Minibinder design against a phage protein

An aspartate on one strand of this phage protein forms salt bridges with a pair of arginines in the starting binder, a 65-residue miniprotein with two helices. The site around it includes both strands and helices.

Target sequence: MELNKYQSLKKPLDKQSHLLMLMQSVGELSNVYQSDDKDIDRLTLILGDALEHITSIATLNNITLDTVAGLNVNSYQPELHKVINKGDAVTYNKQKYIVHDIISNQVLIANQTNDLVVDIKDIGR

Starting binder: MSEEDRRLLESAIRFLAGMETGLKAEHRRLRDSGEASDEEIERVGHLTILTHQAKEALQYIVENS

Structure prediction before any mutation:
Amino acid sequence: MELNKYQSLKKPLDKQSHLLMLMQSVGELSNVYQSDDKDIDRLTLILGDALEHITSIATLNNITLDTVAGLNVNSYQPELHKVINKGDAVTYNKQKYIVHDIISNQVLIANQTNDLVVDIKDIGR
Amino acid sequence: MSEEDRRLLESAIRFLAGMETGLKAEHRRLRDSGEASDEEIERVGHLTILTHQAKEALQYIVENS
């Protein structure tokens, strides 16, 4: 689903409502994290609720989700497409890491001491 | 955006940053335990990245409002 299409399906309430509901979603995330509950489906739904409220806040400020994501995605340079896979050794800030997960342009990397989520444009091979 | 709206949004950003930190720690714990399935490790890794993305989206709205 395209971001602007998703955004068009959401009819905002008012600014105060969406801010409060976003805080409620963040509180629910904290509760899930603090429990032994490892229900990824529940976490996905909570993140979806948070996304809805972020989307509605953007709409009420006359910002499209394409603009919100596009500035972040446009900082990712497509002509520098890197083939990065789980288990690859990569360099970030002159230190070496192993890739543990990838979603879109975001990469979870780790070494013996640090775990980071970084943009794929910022890592080297 | 109003000052009240900005304060609430910044509070949510701080909370998501804390969640991201905790999810990174949980991901490392699962990797290091030797008892977690590959599926469980992958799901926590996905949640870590998605939480980071949500935080970044809110930060963008604050910075461009």

All structures here are computed, as is every verdict on whether a change helps binding, harms it or leaves it alone.

That aspartate is target D115, and the arginines are R28 and R31 on binder helix 1. On helix 2, binder I49 lies against target D101, I102, I103, Q106, L108 and V117. Every change is made in the binder. Each candidate is built from and compared with the reference, the best design up to that point.

Candidate 1. R31→L in helix 1 and L58→W in helix 2 give a far poorer predicted binder. No reliable pose emerges. R31 lies against target H100 and pairs with D115, a salt bridge that leucine cannot make. L58 has no stable target contact, but tryptophan's bulk may also contribute. The starting design remains the reference.

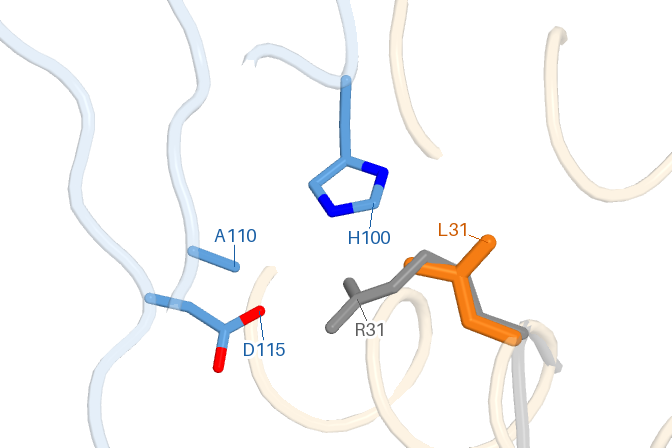
R31→L near target H100, A110 and D115, with the old side chain gray, the new one orange and target residues blue. In every panel, a dashed line is a polar contact in that particular model; the text counts only contacts that most of the models share.

Candidate 2. With G45→H and L50→K, both in helix 2, the design is less likely to bind, by the model. It cannot be placed with confidence. G45 grazes target D101 and L108, where a ring may not fit, and lysine puts a charge where L50 rests on the nonpolar target I103. Neither change is kept.

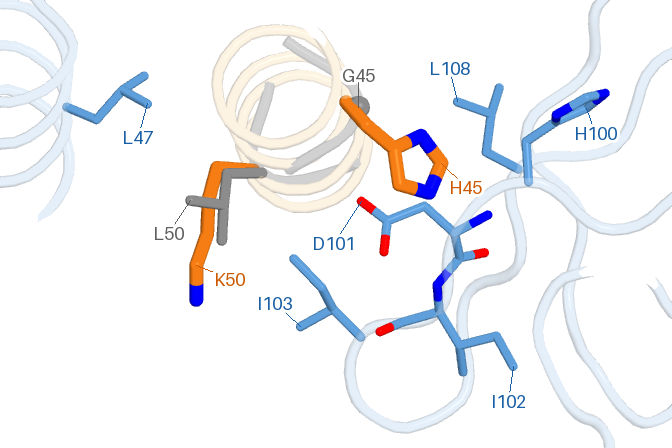
L50→K and G45→H near target D101, I103 and L108.

Candidate 3. F15→Y in helix 1, with Q53→V and E56→V in helix 2, makes a better predicted binder. Y15 reaches target V26, whereas F15 had no lasting contact. V53 lies against target Q106 as the glutamine did, and position 56 still has no settled partner. Binder I61 also meets target I57. Added nonpolar packing may explain the gain, and this candidate becomes the reference.

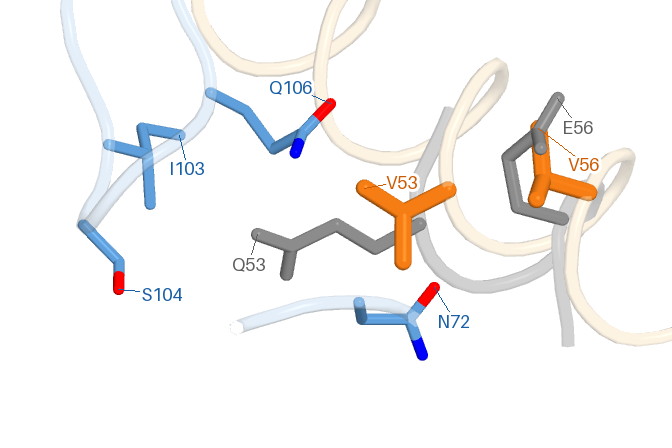
Q53→V and E56→V near target N72, I103 and Q106.

Candidate 4. A12→G and K24→Q in helix 1, plus L47→V in helix 2, leave the design much less likely to bind, by the model. Its pose is uncertain. In the reference, A12 brushes target M23, K24 hydrogen-bonds to the backbone of target D115, and binder L47 rests on target Y33. Glycine and valine also suit helices less well than the residues they replace. All three changes are dropped.

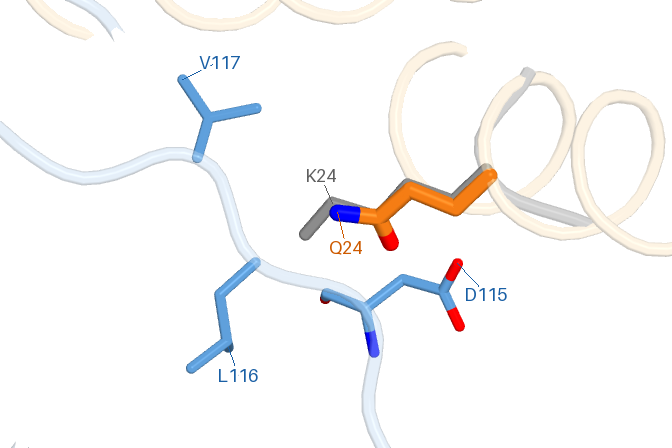
K24→Q near target D115, L116 and V117.

Candidate 5. E4→D in helix 1 and L50→V in helix 2 yield an equally good predicted binder. Position 4 skims target Q16 either way, while the shorter V50 only just reaches target I103. The pose shifts: binder A12 gains packing on target M23, and binder Y15 loses V26. Gains and losses may cancel, and the reference stands.

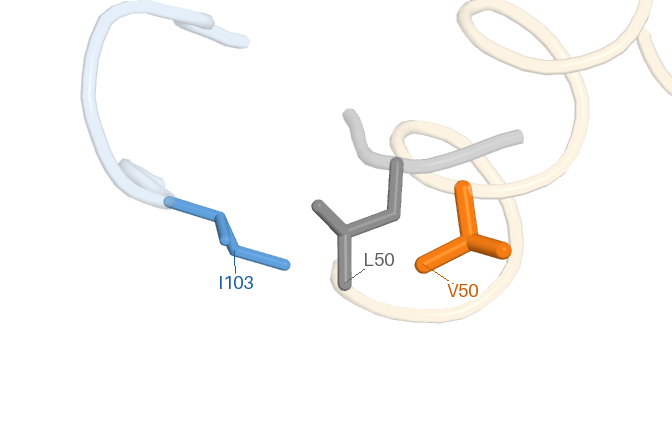
L50→V beside target I103.

Candidate 6. After M19→L and K24→L in helix 1, the design is more likely to bind, by the model. M19 only grazed target V26, but binder L19 settles against target L29 and Y33. L24 exchanges lysine's hydrogen bond for packing on target L108, D115 and L116. The nonpolar contact seems to outweigh the lost hydrogen bonds, which include those from binder R28 to the target's Q112 and N114 backbone. This is the new reference.

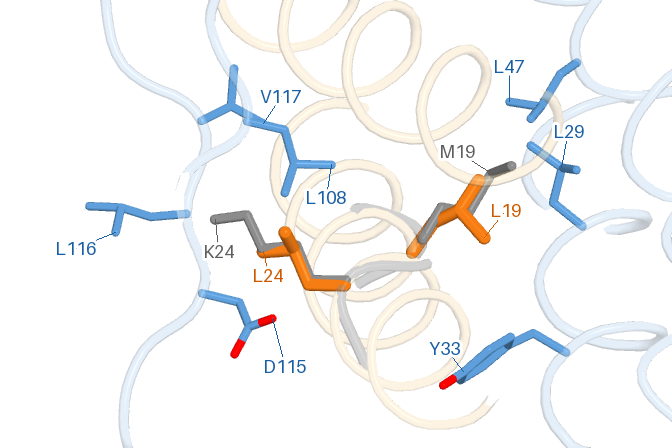
K24→L and M19→L with target L29, Y33, L108, D115 and L116.

Candidate 7. The pair L16→V in helix 1 and H52→Y in helix 2 produces a poorer predicted binder. V16 brushes target V26, where L16 had no stable contact. Y52 keeps histidine's contact with target V117 and adds Q106. The contacts do not explain the decline, and both changes are set aside.

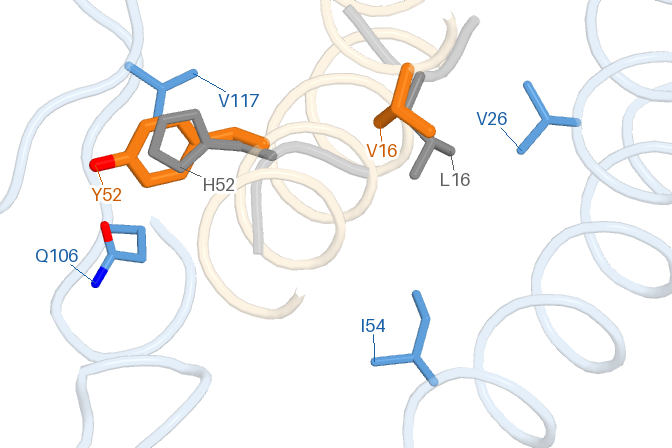
H52→Y and L16→V near target V26, Q106 and V117.

Candidate 8. Combining L9→F and R31→E in helix 1 with L47→I in helix 2 makes binding far less likely, by the model. No dependable pose is found. In the reference, binder L9 meets target L19, and binder L47 meets target T44 and L47. Glutamate at 31 would replace attraction to target D115 with repulsion, a plausible cause, though not an isolated one. Nothing carries forward.

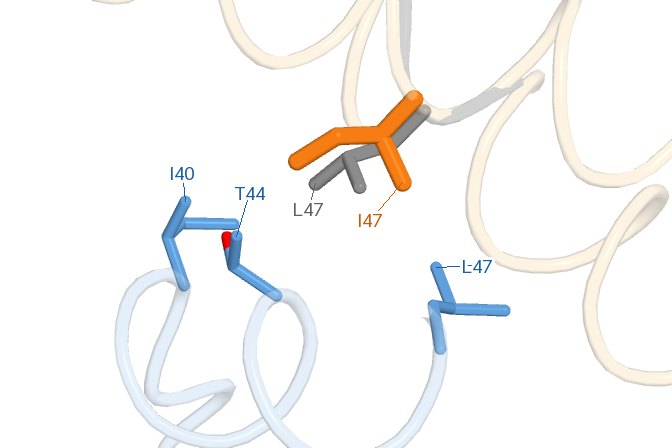
Binder L47→I near target I40, T44 and L47.

Candidate 9. With R28→Y in helix 1 and L47→Y in helix 2, the candidate is a much poorer predicted binder. Its placement is unreliable. Tyrosine cannot reproduce R28's salt bridge to target D115 and may lose its hydrogen bond to the target's N111 backbone. At 47, a large ring could crowd target T44 and L47. The reference is retained.

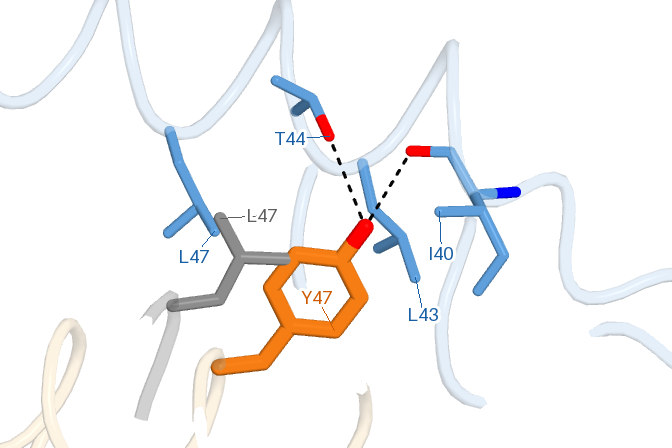
Binder L47→Y near target I40, L43, T44 and L47.

Candidate 10. L16→Y in helix 1 and H46→I in helix 2 make the design less likely to bind, by the model. Unlike leucine, Y16 reaches target L22, V26, L29 and I54. I46 still rests on target I103 but loses H46's hydrogen bonds to D101. That loss, or the burial of tyrosine's hydroxyl in a nonpolar patch, may outweigh the new packing. The pair is discarded.

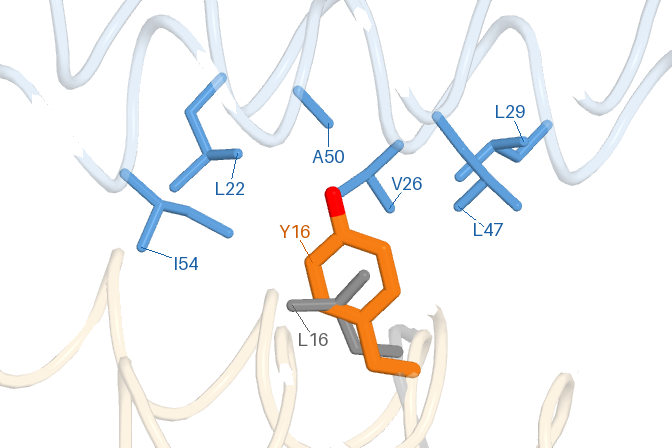
L16→Y among target L22, V26, L29 and I54.

Candidate 11. Changing Y15→F in helix 1 and L58→Q in helix 2 leaves a comparable predicted binder. The pose moves, position 15 loses target V26 and S30, and position 58 loses target L22 and I54. These contacts appear dispensable in this design. The reference stays as it is.

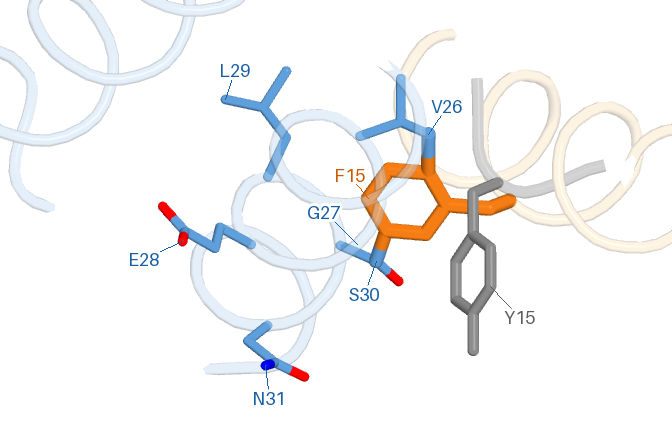
Y15→F near target V26, L29 and S30.

Candidate 12. With D5→N and L9→K in helix 1 and Y60→F in helix 2, binding is about as likely as before, by the model. In a shifted pose, positions 5 and 9 both leave target L19, and position 60 leaves target I63 and T67. Contacts near the binder's ends seem to count for little here. The changes are not adopted.

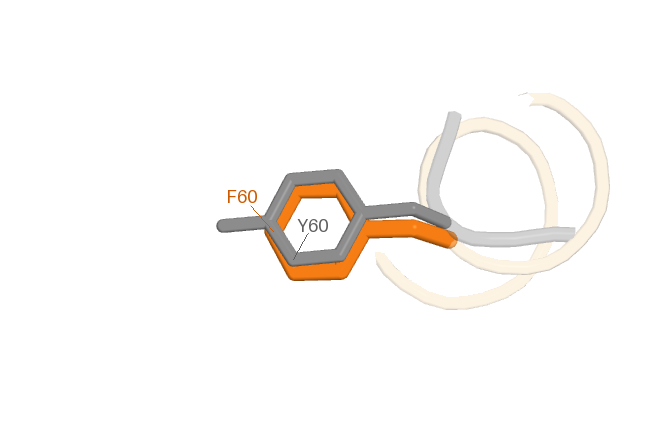
Y60→F, with no target residue close enough to be drawn.

Candidate 13. Y15→F and L16→F, neighbors in helix 1, give a far better predicted binder. F15 keeps target V26 and S30 and adds L29. F16 lies against target L22, V26, L29 and L47, where leucine had no lasting contact. Binder L50 also gains target L51, and binder A57 gains L65. Phenylalanine plausibly suits this nonpolar patch because it fills space without burying a hydroxyl. Y15→F brought no gain in candidate 11, which suggests that F16, or the pairing, matters. This design becomes the reference.

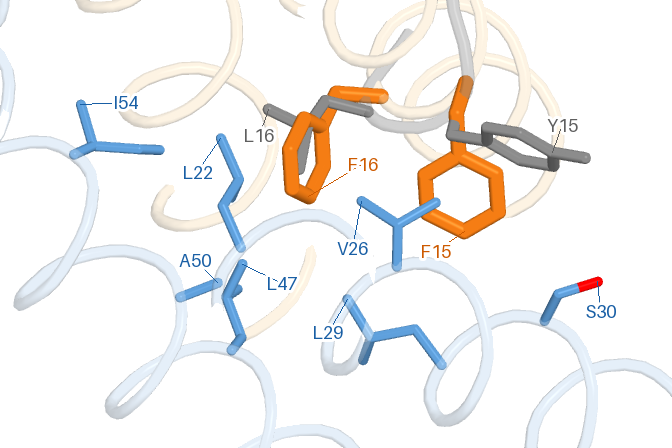
L16→F and Y15→F with target L22, V26, L29, S30 and L47.

Candidate 14. L47→A and V53→Q, both in helix 2, result in a similar predicted binder. Alanine only grazes target I40, L43, T44 and L47, against which leucine packed. Q53 keeps target L71 and trades A69 for Q106, to which binder H52 now hydrogen-bonds. Either the lost packing matters little or the new contacts offset it. The reference holds.

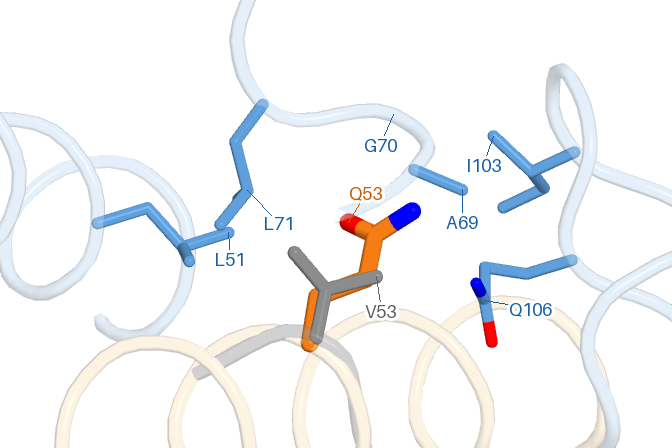
V53→Q near target A69, L71 and Q106.

Candidate 15. R31→H in helix 1, together with G45→Y and I49→F in helix 2, makes a poorer predicted binder. The binder moves: H31 leaves target H100 and D115 for V83, Y45 meets target P78, and F49 abandons the target's strands for V73 and Y76. Binder L24 loses its strand contacts too. The larger rings may not fit the original seat, and the salt bridge at 31 is gone. None of this is kept.

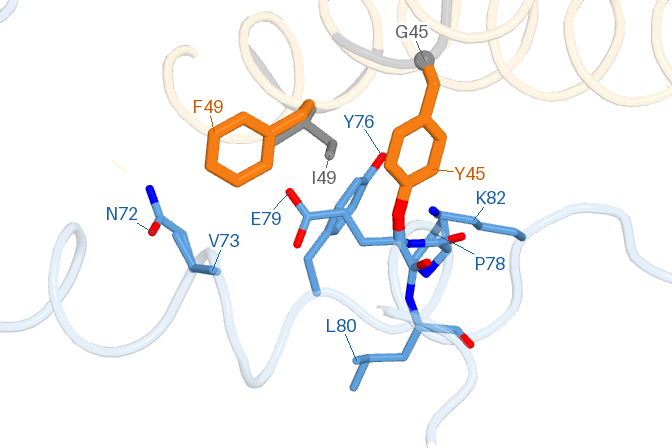
I49→F and G45→Y near target V73, Y76 and P78.

Candidate 16. By the model, F15→I in helix 1 with H46→Q and V53→Q in helix 2 makes binding less likely. I15 keeps target V26 but loses L29 and S30. Q46 still hydrogen-bonds to target D101, though its own backbone no longer does, and Q53 bonds to the target's A69 backbone. Since Q53 was tolerated in candidate 14, positions 15 and 46 are the likelier causes. The reference is unchanged.

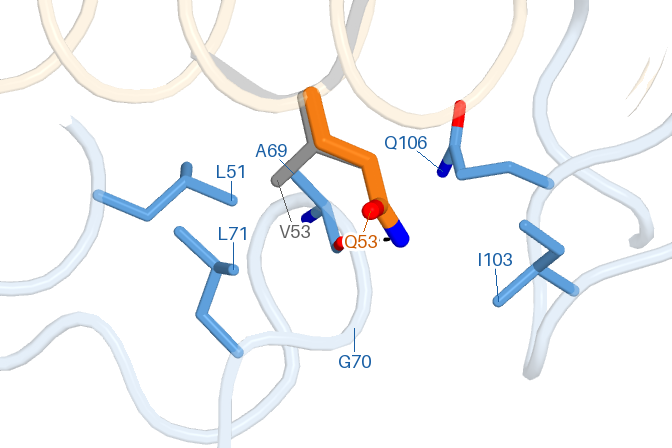
V53→Q beside target A69, L71 and Q106.

Candidate 17. E20→R and R28→T in helix 1 add up to a far poorer predicted binder. Position 20 loses its faint contact with target V117. T28 hydrogen-bonds to target D115 but cannot form arginine's salt bridge. Binder L24 also loses target L108, and binder H46 loses its backbone bond to D101. A short neutral side chain seems an inadequate substitute at 28, although R20 may share responsibility. Both changes are dropped.

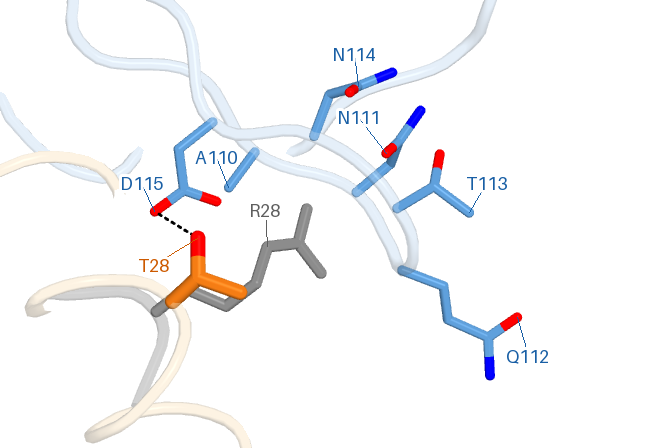
R28→T near target N111, N114 and D115.

Candidate 18. Given L8→I in helix 1 and A57→E in helix 2, the design is far less likely to bind, by the model. I8 loses a light contact with target M23, and E57 loses alanine's packing on target L65. The pose shifts, taking binder F15 off target L29 and F16 off L22. A longer, charged side chain probably fits badly beside L65. The reference remains.

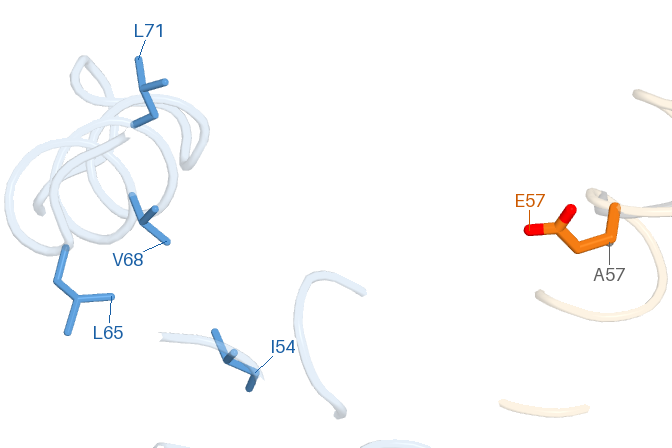
A57→E near target I54, L65, V68 and L71.

Candidate 19. A12→Q in helix 1 and L47→E in helix 2 give a much poorer predicted binder. Q12 rests on target M23, which alanine only brushed. E47 gives up the contacts with target I40, L43, T44 and L47, and the shifted pose again loosens binder F15 and F16. Alanine was tolerated at 47, so charge on this largely nonpolar patch, or extra bulk at 12, is a likelier cause than lost packing alone. Neither change is kept.

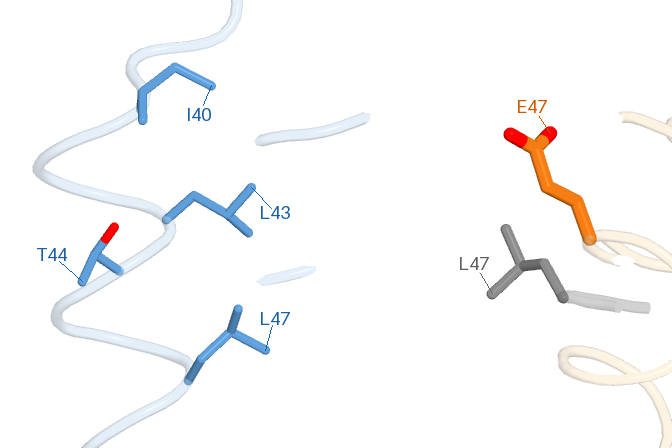
Binder L47→E near target I40, L43, T44 and L47.

Candidate 13 is the best design overall and a far better predicted binder than the start, with a confidently modelled interface. It carries L16→F, M19→L, K24→L, Q53→V and E56→V, while position 15 is back to phenylalanine.

Final binder: MSEEDRRLLESAIRFFAGLETGLLAEHRRLRDSGEASDEEIERVGHLTILTHVAKVALQYIVENS

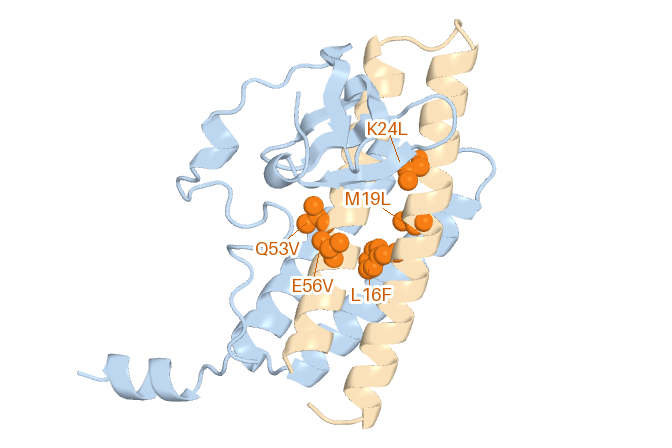
The final complex, with the target pale blue, the binder pale orange and the side chains that differ from the start as orange spheres.

The predictions favor a binder that covers the target's nonpolar helical surface while keeping its polar contacts with the strands. Because changes came in groups, each preference is an inference. On helix 1, the favored residues are phenylalanine at 15 and 16 against target L22, V26 and L29, leucine at 19 against Y33, and leucine at 24 against L108 and L116. Arginines at 28 and 31 pair with target D115, and every candidate that replaces either is a poorer predicted binder.

On helix 2, the predictions favor glycine at 45, histidine at 46 to hydrogen-bond with target D101, and isoleucine at 49 on the strands. Position 47 accepts leucine or alanine, 50 leucine or valine, and 53 valine or glutamine, while alanine at 57 fits against target L65. They disfavor removing the positive charges facing target D115, placing rings at 45 or 49, and putting charge at 47, 50 or 57, where the target offers mostly nonpolar side chains.